A methionine on a loop, flanked by a glutamate and by hydrophobic strand residues, marks the binding site on this DUF6908 domain-containing protein. The binder is a helical miniprotein of 65 residues. All structures here are models, so every effect on binding is a prediction rather than a measurement.

Target: MANIYSRIYKKLEGLGVMDVTESVHLKSQGFMDLVIERLQENHYSLTHYFEQNGDLCPDPDMTIKIVPEMKIAEALTYQDQFCYRVVYPDLEHVNIKAKKELNAFLDQWLSNLKEQGFTWYKVPR

Starting binder: SYYEDKRKTEEAAEMVRRAANDPGTTNIQIYALSDRILEVFKGAKDQDLKDTLVELYVIALNLIQ

Predicted starting complex, target first:
Amino acid sequence: MANIYSRIYKKLEGLGVMDVTESVHLKSQGFMDLVIERLQENHYSLTHYFEQNGDLCPDPDMTIKIVPEMKIAEALTYQDQFCYRVVYPDLEHVNIKAKKELNAFLDQWLSNLKEQGFTWYKVPR
Amino acid sequence: SYYEDKRKTEEAAEMVRRAANDPGTTNIQIYALSDRILEVFKGAKDQDLKDTLVELYVIALNLIQ
């Protein structure tokens, strides 16, 4: 896997993201909870959140598009309590800086999640 | 057939090359090209052709500006 989009897909697959039909809430000791949600066909969100004054605050929330036939994935949006970033604001435009930075961030974040023990899918014996 | 799939793959490669070299290519045209590449991929059975089609799709993704 030489390209970043194939690398992201493989990491998503290793976490069991594609097996989520609605949502799952994952816990790992010492880390914020992780929520994986299927938004629509081939679209998912990954959210770390914390509670502040009774409100859930994302830190962060990312949405992701996959192309399962080709086993590739890419970041679409990023949100935390300070900012919101979109890679494709419309059909004619792309935020090139966001595209580069958010895919790089997603790629690293997925590695961190794996190291932190976030997986709901277990390999059959 | 393999030869039909190979012809479609070579045609897709030429379209990607033209898009990469033509500053007038719009993002909407690149999305249409990406959809066509995926369509050819779904019909292809040969793994080398499928690998080529993935490479073409990624190139097209990176042409969107």
């Amino acid at each position: 896997m030489a390209n970043i989009y194939s690398r992201i897909y493989k990491k998503l697959e290793g976490l069991g993201v594609m097996d989520v039909t609605e949502s799952v809430h994952l816990k790992s000791q010492g880390f914020m909870d992780l929520v994986i949600e299927r938004l629509q066909e081939n679209h998912y969100s990954l959210t770390h959140y914390f509670e502040q004054n009774g409100d859930l605050c994302p830190d962060p929330d990312m949405t992701i598009k996959i192309v399962p036939e080709m086993k590739i994935a890419e970041a679409l949006t990023y949100q935390d309590q300070f900012c919101y970033r979109v890679v494709y604001p419309d059909l004619e435009h792309v935020n090139i800086k966001a595209k580069k930075e958010l895919n790089a961030f997603l790629d690293q974040w997925l590695s961190n999640l794996k190291e932190q023990g976030f997986t709901w899918y277990k390999v059959p014996r | 057939s393999y030869y039909e799939d190979k012809r479609k793959t070579e045609e897709a490669a030429e379209m990607v090359r033209r898009a990469a070299n033509d500053p007038g290519t719009t993002n909407i045209q690149i999305y249409a090209l990406s959809d066509r590449i995926l369509e050819v991929f779904k019909g292809a059975k040969d793994q080398d052709l499928k690998d080529t089609l993935v490479e073409l799709y990624v190139i097209a993704l990176n042409l969107i500006q």

The binder's second and third helices meet around that methionine, the target's M70. Each round makes one mutation in the template, the best design so far, and is judged against it.

Problem: The binder's F41, in helix 2, rests against the target's E69 and M70. What does F41A do?

Solution: Predicted binding is weaker. Alanine keeps M70 but not E69, and the binder's K42 loses its salt bridge to E69. A methyl group probably covers too little of this loop.

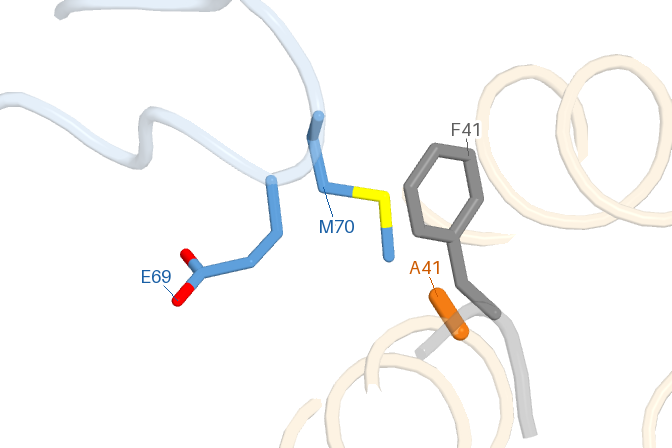
F41A beside the target's E69 and M70, with the old side chain gray, the new one orange and target residues blue. Only one of the repeated predictions is pictured each time, with dashes for its possible hydrogen bonds; only those that persist from model to model count as bonds in the text.

Problem: How does F41N fare, putting a polar amide where the ring meets E69 and M70?

Solution: It underperforms in silico. Asparagine reaches only M70, and the binder's L38 slips off the target's V67. An amide is likely a poor partner for greasy methionine.

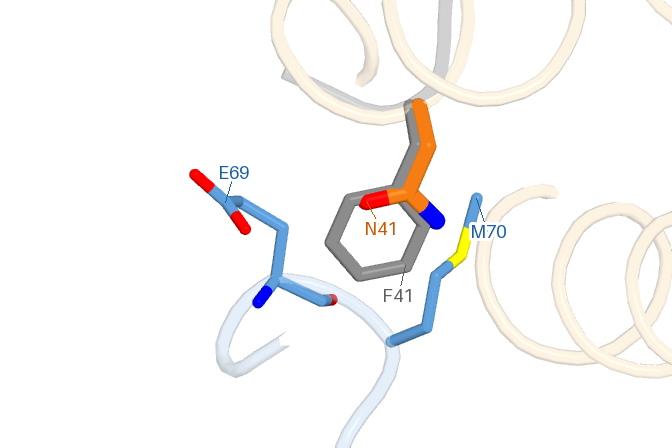
F41N near the target's E69 and M70.

Problem: A turn earlier, the binder's L38 lies against the target's V67 and M70. What comes of L38F?

Solution: Predicted binding is about the same, so leucine stays. The ring adds contact with E69, but the binder's K42 loses its hold on that glutamate, salt bridge included. Gain and loss may cancel.

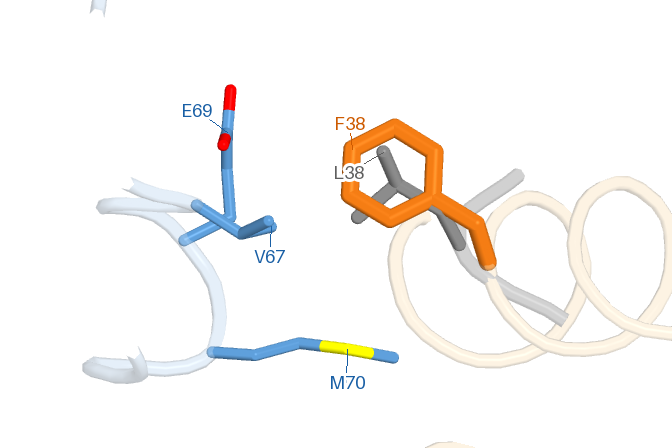
L38F with the target's V67, E69 and M70.

Problem: F41Y adds a hydroxyl to the binder's ring at E69 and M70. How does that play out?

Solution: The predicted effect is negative. Tyrosine keeps both contacts and hydrogen bonds to the E69 backbone, so the contacts don't explain the drop. Stripping water from the hydroxyl may cost more than the bond repays.

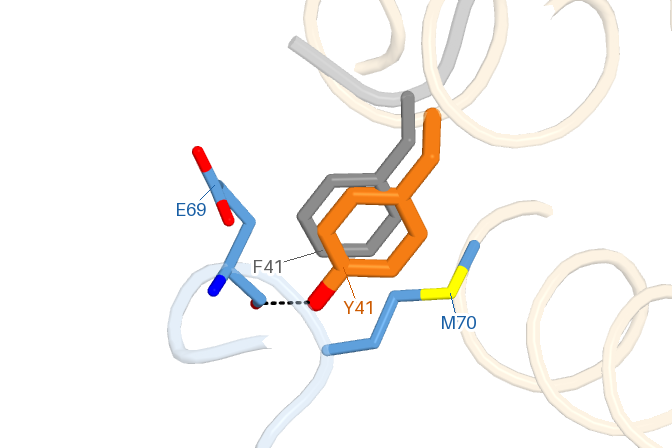
F41Y alongside the target's E69 and M70.

Problem: What if F41L sets a branched hydrocarbon in place of the ring facing E69 and M70?

Solution: This design is predicted to bind far more weakly. The model cannot place it on the target with confidence, leaving no contacts to explain why. Hydrophobicity alone is apparently not enough here.

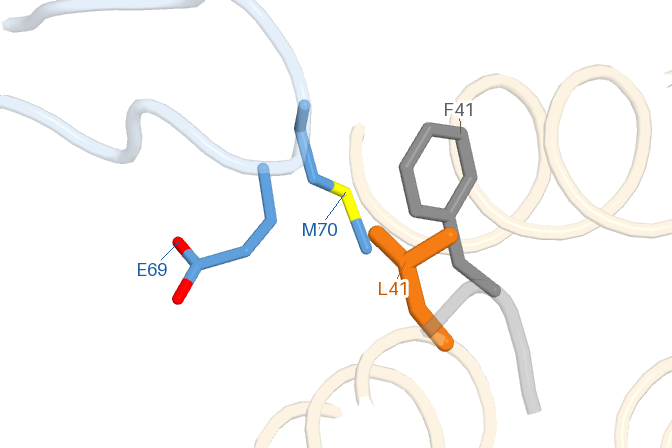
F41L shown with the target's E69 and M70.

Problem: In helix 3, the binder's V58 touches the target's N3 and Y5. What does the extra carbon of V58I bring?

Solution: It is predicted to weaken binding. Both contacts remain, but the binder's terminal Q65 leaves the target's I96. The added bulk may nudge the end of the helix away.

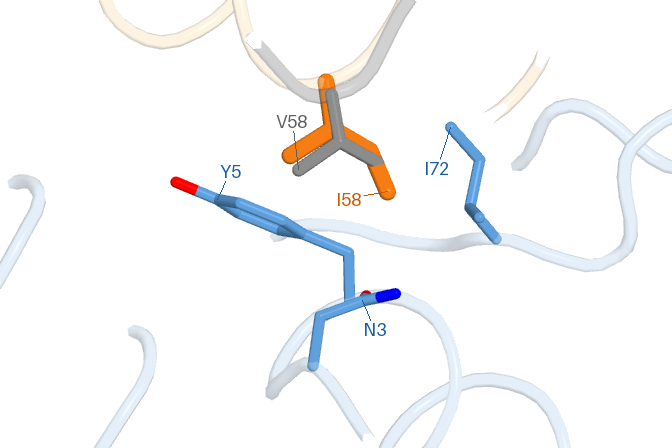
V58I among the target's N3, Y5 and I72.

Problem: The binder's S34, in helix 2, has no lasting contact with the target. What happens with S34M?

Solution: Predicted binding is stronger, and S34M enters the template. Methionine makes no persistent target contact either, so the cause looks indirect. It favors helices more than serine does and may steady the binder's fold.

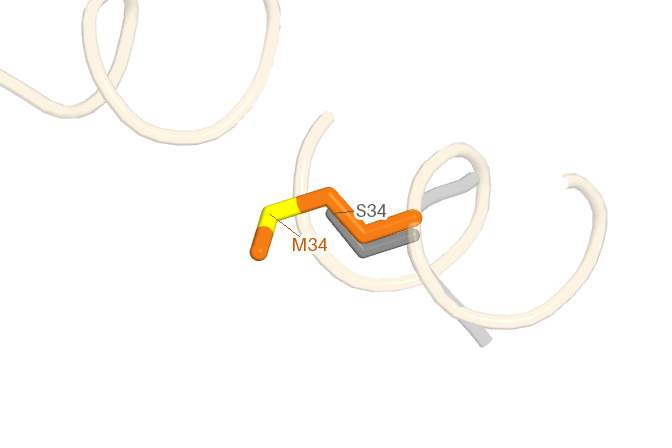
S34M, with no target residue close enough to draw.

Problem: The binder's N62, late in helix 3, leans on the target's Y5 and hydrogen bonds to it. How does N62D compare?

Solution: It outperforms in silico, and the template now carries S34M and N62D. The contacts are unchanged. A carboxylate may accept the tyrosine's hydrogen bond more strongly, or suit the positive charge of the target's nearby K99, though no salt bridge appears.

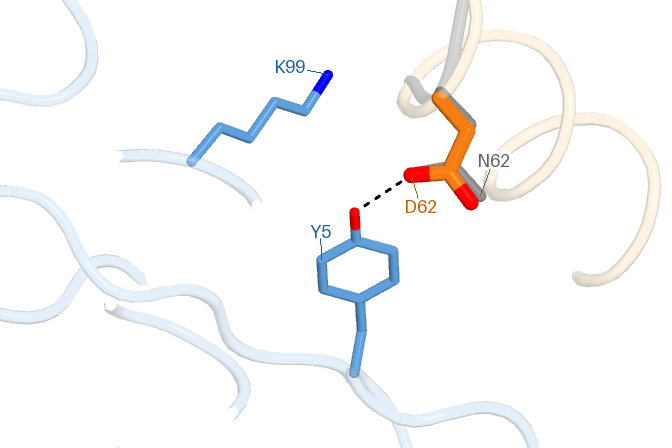
N62D with the target's Y5 and K99.

Problem: On this template, the binder's F41 still meets E69 and M70. What does F41I do?

Solution: Predicted binding hardly moves, and phenylalanine stays. Isoleucine touches only M70, the binder's L38 shifts from V67 to E69, and the K42 salt bridge goes. These contacts don't explain why isoleucine is tolerated when leucine, on the earlier template, is not.

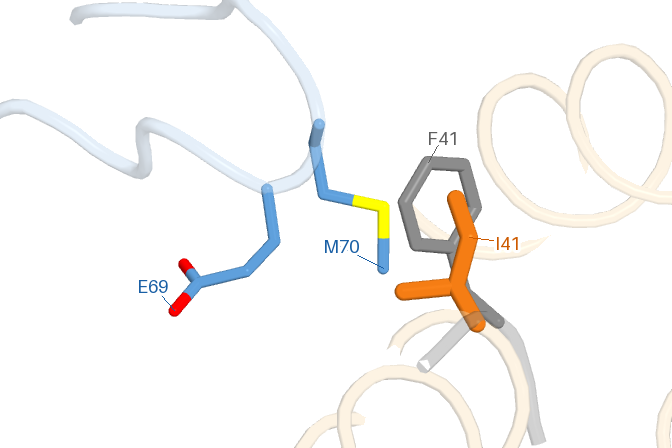
F41I next to the target's E69 and M70.

Problem: The binder's K42, in helix 2, lies against the target's E69 and forms a salt bridge with it. What about K42R?

Solution: The predicted effect is neutral, so lysine remains. Arginine keeps both interactions, although the binder's L38 loses V67. Either positive side chain seems to satisfy the glutamate.

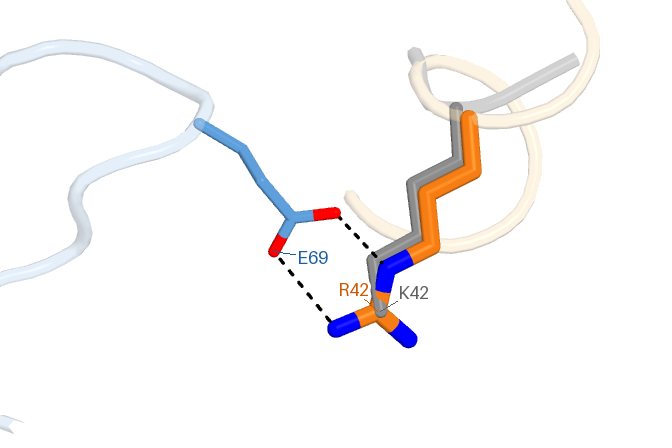
K42R facing the target's E69.

Problem: F41W enlarges the binder's ring over E69 and M70. How does the loop respond?

Solution: The mutant is predicted to bind more weakly. Tryptophan keeps both partners, while the binder's L38 trades V67 for E69. That shift also accompanies the neutral F41I, so it hardly explains the loss. The indole may simply fit less well.

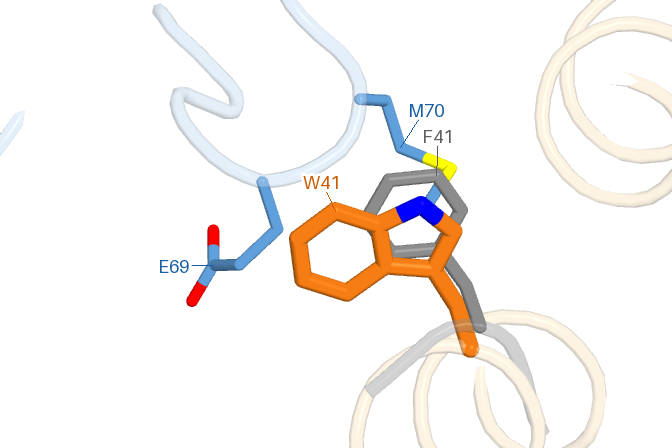
F41W against the target's E69 and M70.

Problem: Early in helix 2, the binder's I28 touches the target's E92 on another loop. What follows from I28F?

Solution: Predicted binding is essentially unchanged, and the mutation is set aside. The ring finds no stable partner, and the binder's I64 loses a backbone hydrogen bond to the target's K99. Side-chain packing at position 28 appears to contribute little.

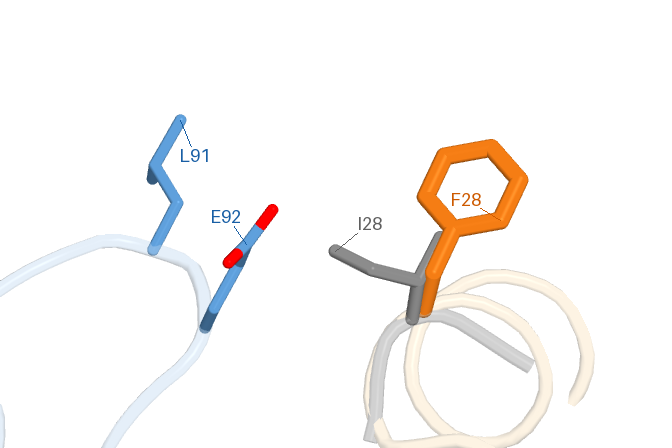
I28F near the target's L91 and E92.

Problem: With S34M and N62D in place, the binder's L38 still touches V67 and M70. How does L38F fare now?

Solution: Again the predicted effect is neutral, and leucine stays. The ring gains E69 as K42 lets go of it. In helix 3, V58 gains the target's I72 and Y57 loses V67. The bulk seems to redistribute contacts without net benefit.

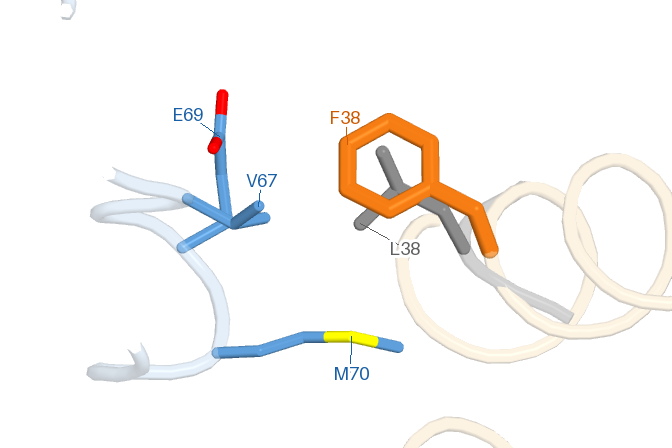
L38F beside the target's V67, E69 and M70.

Problem: What does I28L do, moving the branch of the binder side chain that touches E92?

Solution: In silico it matches the template, which keeps isoleucine. Leucine holds on to E92, while I64 again loses its bond to K99. The position seems tolerant of different hydrophobic shapes.

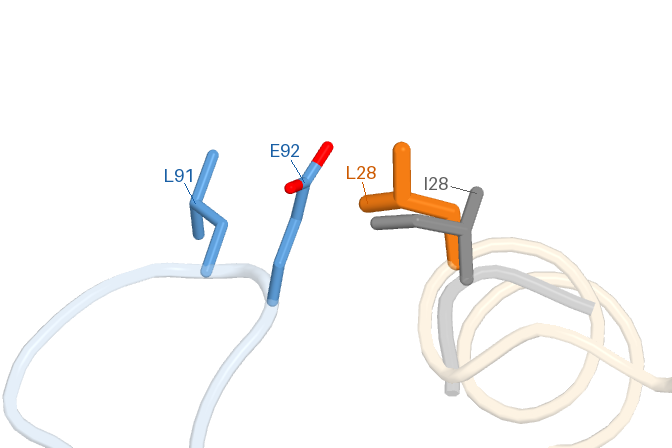
I28L with the target's L91 and E92.

Problem: The binder's Y31, in helix 2, only grazes the target's Y88 and L91 in this template. What is the effect of Y31R?

Solution: It is predicted to strengthen binding and joins the template. Arginine lies against L91 and hydrogen bonds to its backbone. Nearby, the binder's N27 gains packing against E92, and I28 gains L91 and a backbone hydrogen bond to E92. The long, flexible donor probably lets the helix settle against this loop.

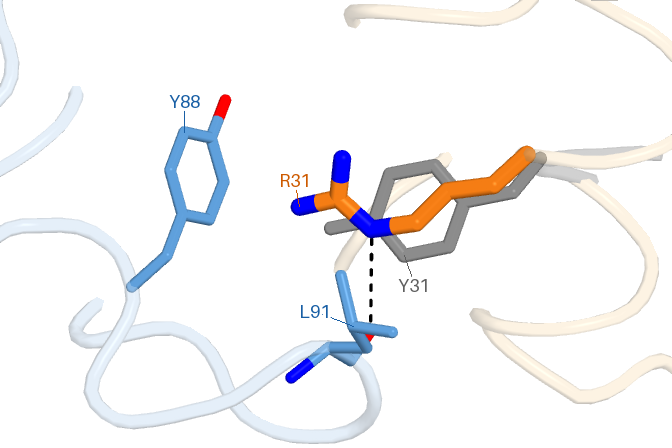
Y31R by the target's Y88 and L91.

Problem: In the binder's tail, I64 touches the target's V94 and makes a backbone hydrogen bond to K99. How does I64W do?

Solution: Predicted binding stays level, so isoleucine remains. Tryptophan spreads across the target's Y88, L91, H93 and V94, but the K99 bond disappears, as do I28's new contacts. The wider footprint may only replace what it disturbs.

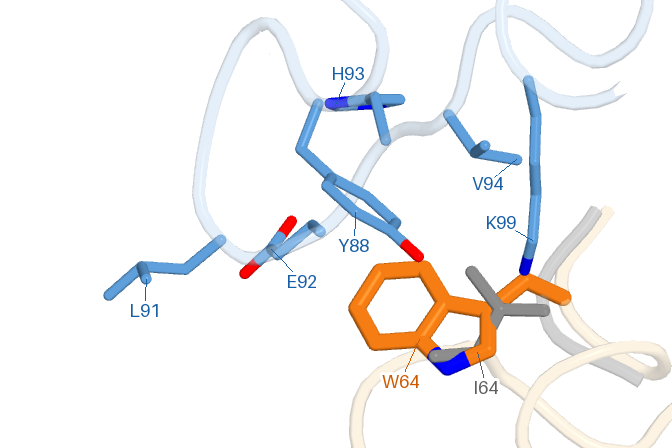
I64W amid the target's Y88, L91, E92, H93, V94 and K99.

Problem: The binder's V54, in helix 3, sits against the target's M70. What does V54Y change?

Solution: The predicted effect is negative. Tyrosine keeps M70, reaches the target's I72 and hydrogen bonds to N3, but the K42 salt bridge breaks. Since neutral mutations also lose that bridge, crowding around M70 may be the greater cost.

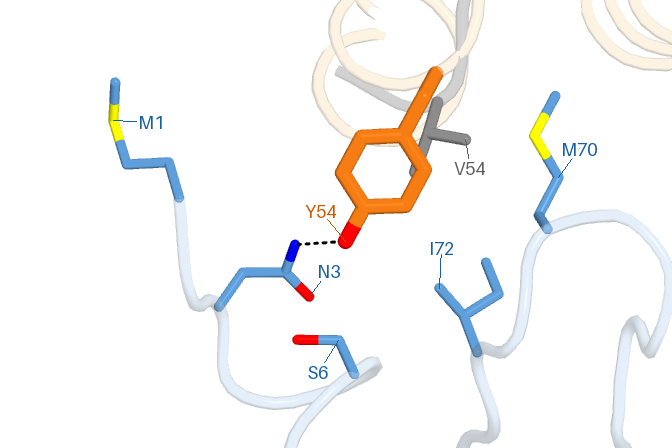
V54Y with the target's N3, M70 and I72.

Problem: The binder's Y57, midway along helix 3, spans the target's V67, M70 and I72. What happens with Y57P?

Solution: Predicted binding is far weaker, and no reliable bound arrangement emerges. Proline both removes the aromatic ring and tends to disrupt helices, and either could be responsible.

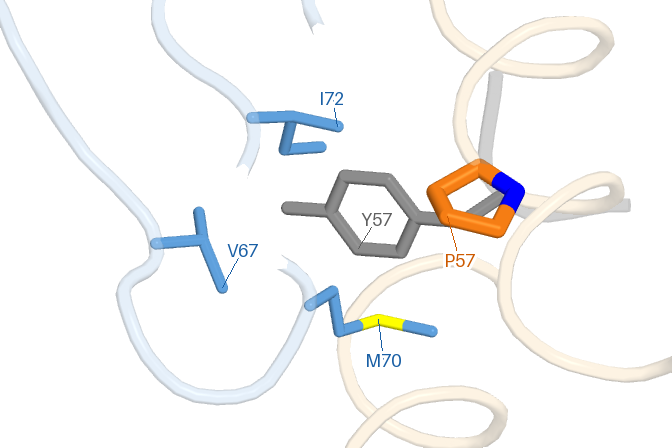
Y57P shown with the target's V67, M70 and I72.

Problem: With Y31R in the template, the binder's K42 still pairs with the target's E69. What does K42R do here?

Solution: It performs about equally in silico, and lysine is kept. Packing and salt bridge both persist, again suggesting that the two basic residues are interchangeable.

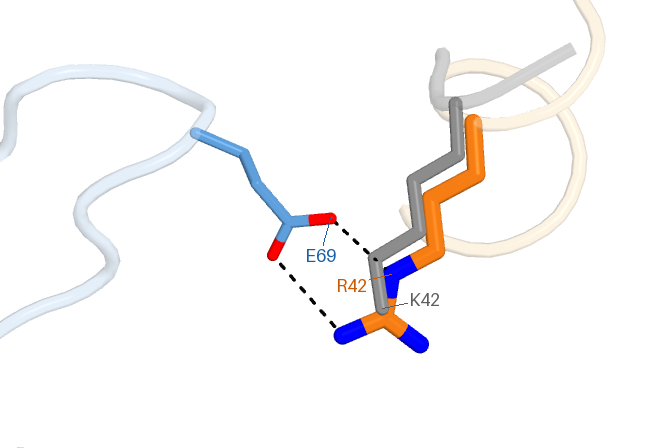
K42R beside the target's E69.

The best design carries Y31R, S34M and N62D. It has a confidently modelled interface and is predicted to bind far more tightly than the starting binder.

Final binder: SYYEDKRKTEEAAEMVRRAANDPGTTNIQIRALMDRILEVFKGAKDQDLKDTLVELYVIALDLIQ

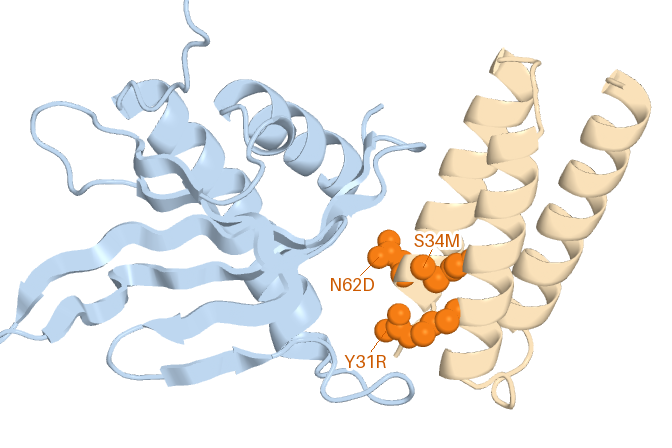
The final complex, with the target pale blue, the binder pale orange and the mutated side chains as orange spheres.

The predictions favor a hydrophobic cradle for the target's V67, M70 and I72, built from the binder's L38, F41, V54 and Y57. Position 41 is demanding: phenylalanine suits it, and only isoleucine keeps pace. Beside it, lysine or arginine at 42 complements the target's E69.

Around that core, the models favor arginine at binder position 31 for the L91 backbone, with N27 and I28 holding E92, and aspartate at 62 for the target's Y5. The binder's L61 also rests on Y5, while I64 and Q65 reach V94 and I96. Methionine at 34 appears to help without touching the target.

The changes to avoid are proline at 57, the bulkier replacements tried at 54 and 58, and alanine, asparagine, tyrosine, tryptophan or especially leucine at 41. Larger rings at 28, 38 and 64 bring no predicted gain, even where they touch more of the target.